User: The target is a Mediator complex subunit from Anaeramoeba flamelloides, and the binder is an antibody Fv.

Target sequence: MSISSEKEDLVLPLLEELETTFNKCLFIISGNEQKENFREQTKLVKEHIQTFVKTSKLIDKELILVKIKSSNEKSNYELQNEVEQLKKGIENKEKLINNANELLSKWDRILTEKNQDNLQLINEF

Starting design: VH: QVQLQQSGAELVKPGASVKLSCKASGYTFYPYRMQWVKQRPGQGLEWIGEIFPILEVLNYNQKFKGKATLTVDTSSSTAYMQLSSLTSEDSAVYYCANGNPSRMYWGQGTTLTVSS VL: DVVMTQTPLSLPVSLGDQASISCRSSQSLQVSKGLAYLHWYLQKPGQSPKLLIYKVSNRASGVPDRFSGSGSGTDFTLKISRVEAEDLGVYFCSQSIASPVTFGGGTKLEIK

In silico complex, binder last:
């Protein structure tokens, strides 16, 4: 689906940014946490967390848009499949009705023959 | 084709300002960072800063705060860098570069000469 | 700022030789095991830099497999297994994990 390709084009750079921002936070935390720069480290981590949250929200928004478009296209596909399944169901019921009619015709013939046999017996008597 | 087309060479007087441009084509501009790098003859590369249009985030090298101002015009897919209070130390080739390190493309460079 | 030191400054080679360029950072660039934001660029004469290797060992699109990167912590190496004429130019390492982004001073690969 071309819609998925467009959203992947936007999602991939945002996923890379999310990864990079996370790794920048890890780098600051693991960088021996210089105590004399603790306030600066905290400020940098807060800035990266804010970027991480912004990036996450944009990714969520883009994925929701992809889901909405995919659901619309899937809805048309699902309707086409439902029509095909209903057509198949109609064919199967027509076969069953035809089979039942053949059986009824067979029994009708048998009963008609029996009724004529009985009428001949009554008239001889 | 990804292409970053930078504005032409500039010759300016000390104390003036200049605005360099970097027009992007061949890719979607909005979700990618645009970075700026300075290269002086015989010296290495210096990172000036970056602008990330979709997040509205600006990061400057402290050395260039007050000297460089980064902006973008998303409708024209163009990034700008204004350099103020020019001195001979600002004479250099300036590059724009886009994307994360794994997908970085560079412009051709703009030569700035500051001469009295 | 993280200082990136490259050696050698100039590396004369014969075509077909192996070349090795070292990049050392003033502090560890290691984020986690197997992950560091250390990159290599090539600037050919008269051209802008082009990405060769990102995150230590990953070749950028279109970069031949004769280029390889390795290293961890503070010490990183770029190797060219068989130098060709189109490989000549100045090589830069760079780190992008600490602000500001910083570059090595460059290593000029040239013919003997």

What is the site like?

Expert: It is mostly helical, with acidic E16, E17 and E19, polar T20 and N23, basic K24 and K54, and hydrophobic residues such as L10, L14 and F27. Binder residues carry HC or LC for heavy or light chain, the rest are the target's, and numbering is sequential along each chain. Both the structures and the effects of substitutions are computed predictions, not measurements.

User: The starting design is the baseline. In the first CDR loops, HC P31 rests on target L10 and P13, while LC Y37 lies against T20 and hydrogen-bonds to N23. Is HC P31V + LC Y37S favourable for binding?

Expert: It is predicted to be neutral, so the baseline stays. The valine touches P13 and L14, while the serine has no stable partner. New contacts elsewhere with L10 and F27 may offset the lost ring.

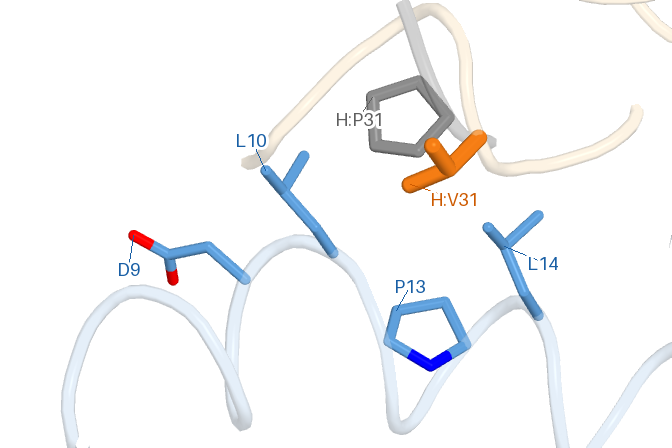
HC P31V near target L10, P13 and L14, with the old side chain gray, the new one orange and target residues blue. In every panel, a dashed line is a polar contact in that particular model; the text counts only contacts that most of the models share.

User: HC Y32 sits against target P13, and HC F52 against E17. Does HC Y32D + HC F52L improve binding?

Expert: No, predicted binding is neither better nor worse. The aspartate only grazes P13, the leucine keeps the E17 contact, and HC P31 gains L14. Neither aromatic ring seems essential.

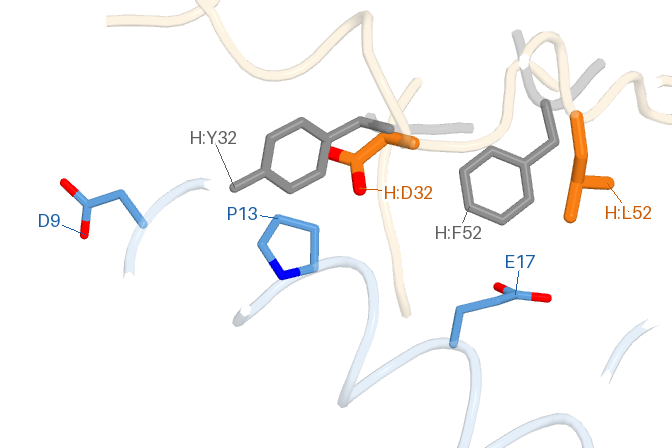
HC Y32D + HC F52L near target D9, P13 and E17.

User: Is LC Y37D + LC I97Y likely to hurt? Besides the tyrosine on target T20 and N23, it replaces a CDR-L3 isoleucine nestled against N23, K24 and F27.

Expert: Yes, it likely hurts the predicted interaction badly. This candidate cannot be placed reliably on the target, so its contacts are unknown. A tyrosine may be too bulky for the isoleucine's spot, or the aspartate may suit the nearby acidic surface poorly.

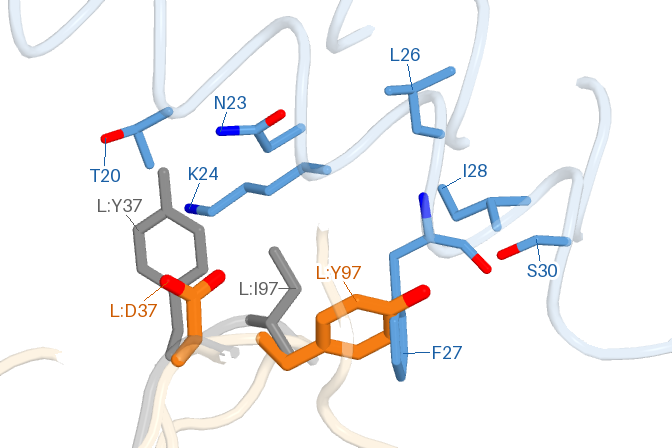
LC Y37D + LC I97Y laid onto the baseline's pose, near target T20, N23, K24 and F27.

User: In CDR-H3, HC S102 brushes target E16 and HC R103 has no lasting contact. Is binding impaired by HC S102R + HC R103H?

Expert: No, it is predicted to be preserved. The new arginine forms a salt bridge with E16, and the histidine stays unengaged. HC N100 loses its hydrogen bond to E16, so one polar interaction may simply replace another.

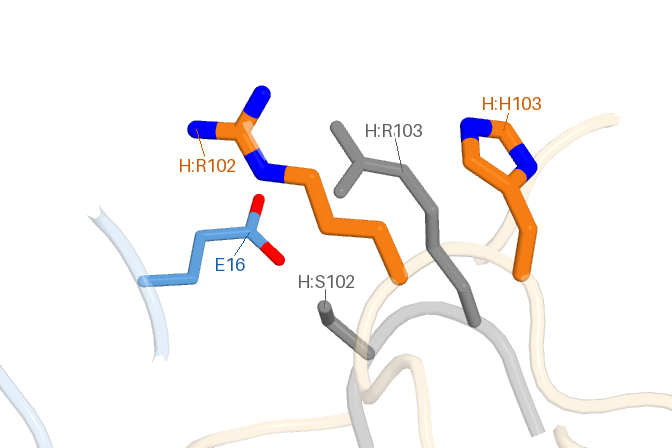
HC S102R + HC R103H beside target E16.

User: LC K55, in CDR-L2, forms a salt bridge with target E19, next to where LC Y37 meets T20 and N23. Is LC Y37N + LC K55N a favourable change?

Expert: No, the prediction is unfavourable. Neither asparagine holds a contact, probably because both are too short. A new contact between LC A98 and F27 apparently cannot cover both losses.

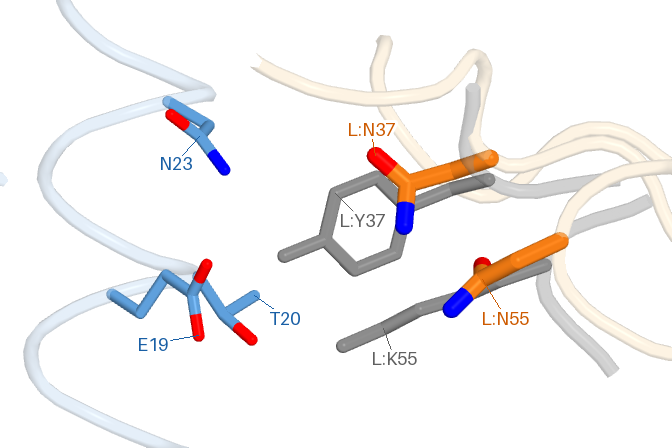
LC Y37N + LC K55N near target E19, T20 and N23.

User: HC R33 forms a salt bridge with target E17 but lies near the similarly charged K24, and LC L35 skims N23. Is HC R33G + LC L35A an improvement?

Expert: No, it is a predicted regression. Neither new residue engages the target, although HC L55 gains T55. The lost bridge, a looser loop with glycine or the trimmed leucine could each contribute.

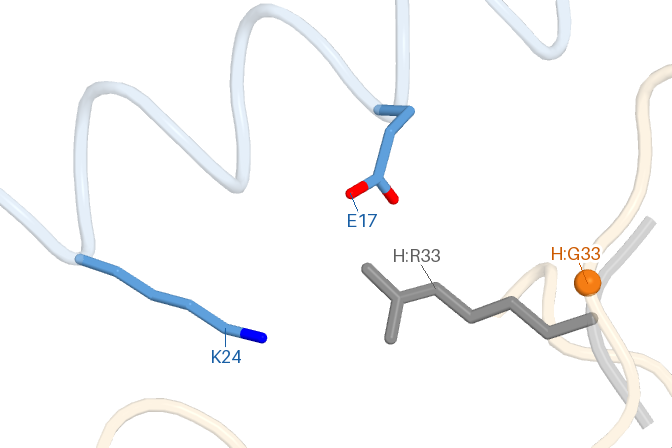
HC R33G near target E17 and K24.

User: Is HC R33S + HC R103Y likely to hurt? It removes the same bridge to target E17, along with the unengaged CDR-H3 arginine.

Expert: No, the modelled interaction stays about the same. The serine has no steady partner and the tyrosine only brushes E16, while LC Q27 and LC Q30 gain hydrogen bonds to N32. The bridge therefore seems dispensable here, perhaps because those bonds and less repulsion from K24 compensate.

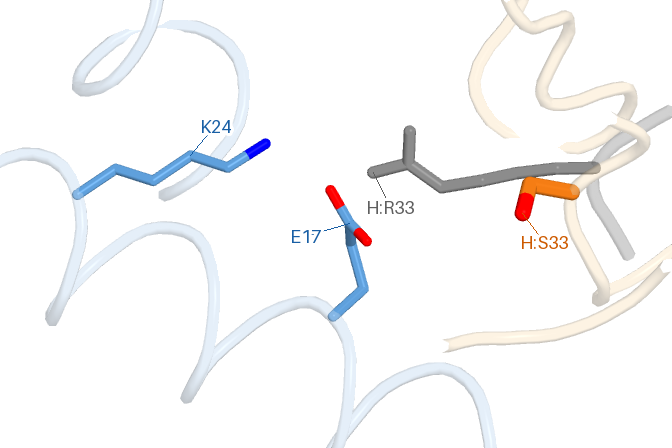
HC R33S near target E17 and K24.

User: Is binding impaired by LC Y37W + LC K55R, which enlarges both the ring on target T20 and N23 and the base paired with E19?

Expert: Yes, predicted binding is impaired. Tryptophan still covers T20 and N23 but loses the hydrogen bond, and arginine hardly meets E19. Similar chemistry apparently does not preserve the geometry of these polar contacts.

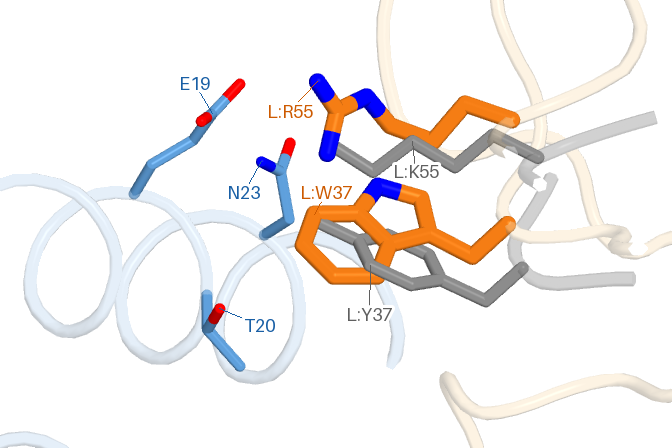
LC Y37W + LC K55R near target E19, T20 and N23.

User: HC F52 leans on target E17, and LC V31 on N23, L26 and F27. Is HC F52H + LC V31Q favourable?

Expert: It is computed to be neither favourable nor harmful, leaving the starting design as the baseline. The histidine scarcely reaches E17, and the glutamine keeps N23 and F27 but loses L26. Added HC contacts with L10, L14 and E17 may balance this.

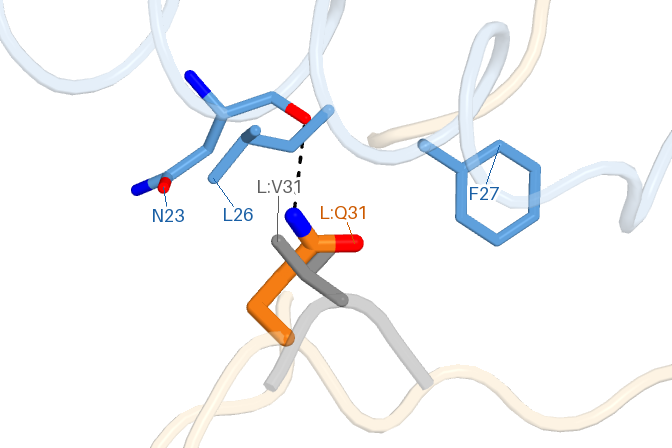
LC V31Q near target N23, L26 and F27.

User: HC L55, in CDR-H2, rests on target K54, while LC Q27, in CDR-L1, grazes F27. Does HC L55F + LC Q27V improve binding?

Expert: Yes, it is a predicted improvement and becomes the baseline. The phenylalanine spans K54 and T55, and the valine settles against the target loop at N32 and E33. HC F52 also gains T51, and HC R33 is no longer close to K24. Broader packing at both ends of the site probably helps, though neither substitution can be credited alone.

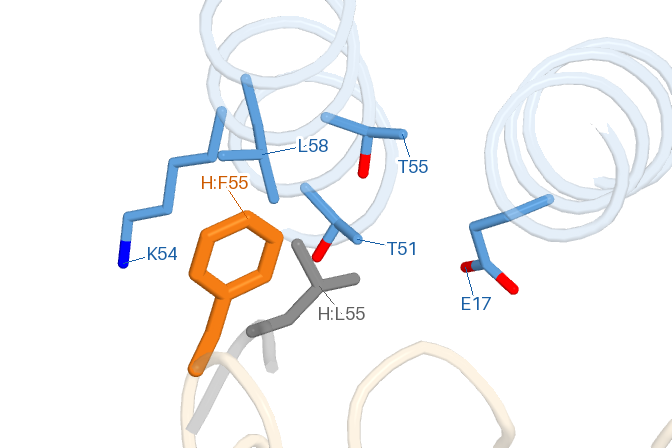
HC L55F near target T51, K54, T55 and L58.

User: On this baseline, HC P101 lies against target E16, and LC K55 still pairs with E19. Is HC P101T + LC K55N likely to hurt?

Expert: No, the interaction is expected to stay about the same, and the pair is not kept. The asparagine loses the salt bridge, but the threonine hydrogen-bonds to E16 through both backbone and side chain. Proline cannot donate such bonds, so they may repay the loss.

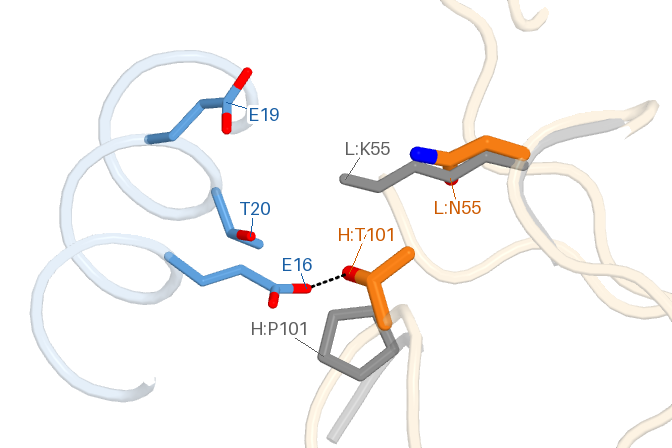
HC P101T + LC K55N near target E16, E19 and T20.

User: HC Y30 touches target L10, and LC I97 sits against N23, K24 and F27. Is binding impaired by HC Y30F + LC I97R?

Expert: Yes, it is predicted to be severely impaired. No dependable bound arrangement emerges, so contacts cannot explain why. A long, positive arginine beside K24 is a plausible cause, although the missing tyrosine hydroxyl could also matter.

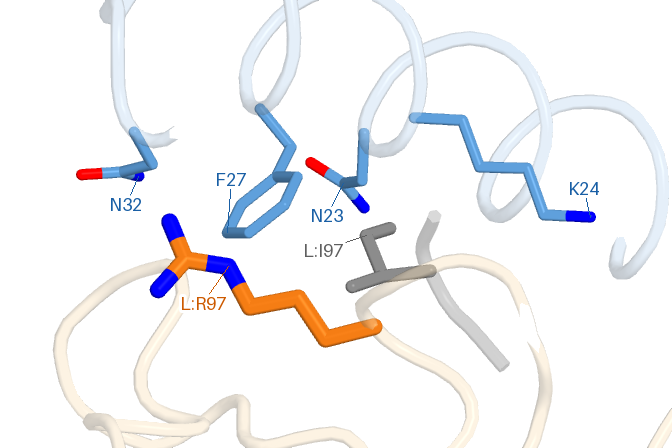
LC I97R near target N23, K24, F27 and N32.

User: In the baseline, HC V57 only just reaches target T51, and HC N100 now merely brushes E16. Is HC V57I + HC N100S a favourable change?

Expert: Yes, the prediction is favourable, and this candidate becomes the baseline. The isoleucine presses against T51, while the serine sits against E16 and hydrogen-bonds to it. An extra carbon may close a gap in CDR-H2, and a compact hydroxyl may suit the carboxylate, but their shares cannot be separated.

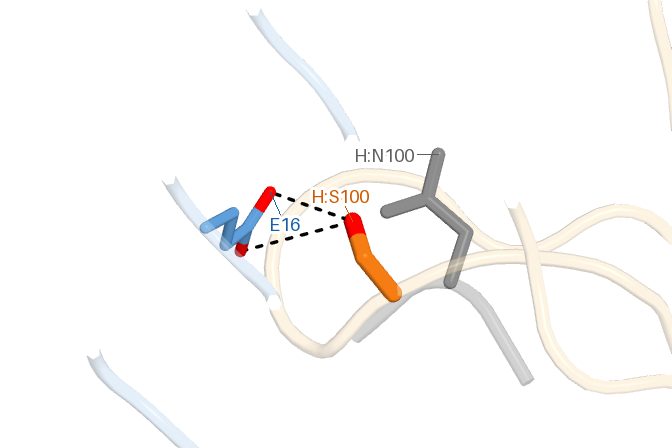
HC N100S beside target E16.

User: Is HC S100F + LC I97L an improvement? It replaces that serine on target E16 and the isoleucine on N23, K24 and F27.

Expert: No, it is a large predicted regression. The phenylalanine touches E16 and E17 without the hydrogen bond, and HC P101 and HC S102 lose contacts with E16, although LC K55 gains a salt bridge to it. The leucine keeps N23 and F27 but loses K24. The ring may crowd CDR-H3, and leucine's different branching may fit less well.

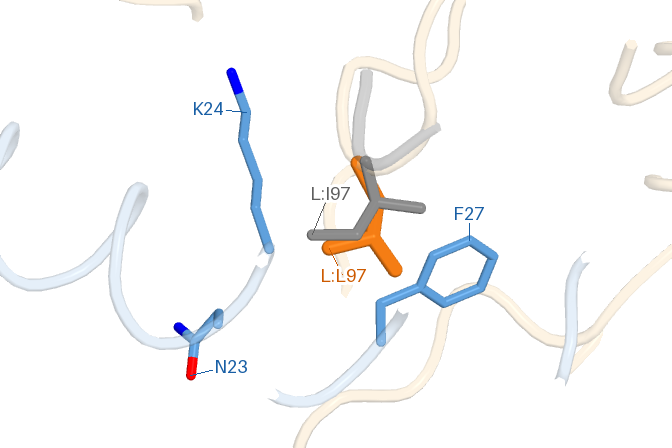
LC I97L near target N23, K24 and F27.

User: Which design is best overall?

Expert: The one carrying HC L55F + HC V57I + HC N100S + LC Q27V. Its predicted binding is far better than the starting design's, with moderate confidence in the modelled interface.

Its sequence is: VH: QVQLQQSGAELVKPGASVKLSCKASGYTFYPYRMQWVKQRPGQGLEWIGEIFPIFEILNYNQKFKGKATLTVDTSSSTAYMQLSSLTSEDSAVYYCANGSPSRMYWGQGTTLTVSS VL: DVVMTQTPLSLPVSLGDQASISCRSSVSLQVSKGLAYLHWYLQKPGQSPKLLIYKVSNRASGVPDRFSGSGSGTDFTLKISRVEAEDLGVYFCSQSIASPVTFGGGTKLEIK

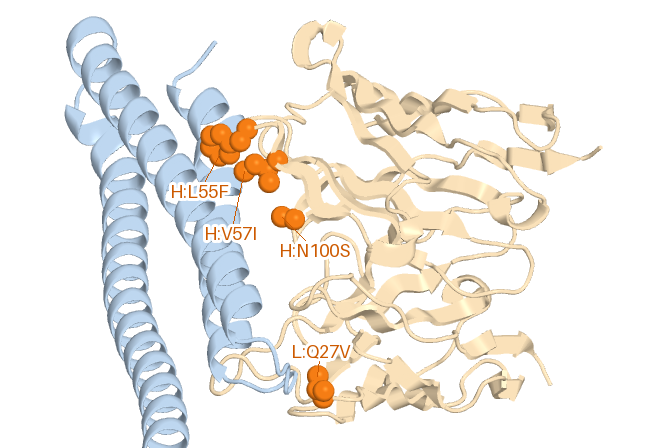
The whole final complex, with the target pale blue, the binder pale orange and side chains that differ from the start as orange spheres.

User: What does this target want from a binder?

Expert: The predictions favour hydrophobic packing around a polar centre. On one side, an aromatic HC F55 and a branched HC I57 cover target K54, T55 and T51, while HC P31 meets L10, P13 and L14. On the other, LC V27 meets the N32 and E33 loop, and LC I97 fits against N23, K24 and F27. Between them, the small hydroxyl residues HC S100 and HC S102 hydrogen-bond to E16, LC Y37 bonds to N23, and HC R33 and LC K55 pair with E17 and E19.

The predictions argue against bulk at HC position 100 and against replacing LC Y37 and LC K55 together, although each can go in other pairings. They also favour keeping LC I97, since every candidate replacing it fares far worse, albeit always alongside a second substitution.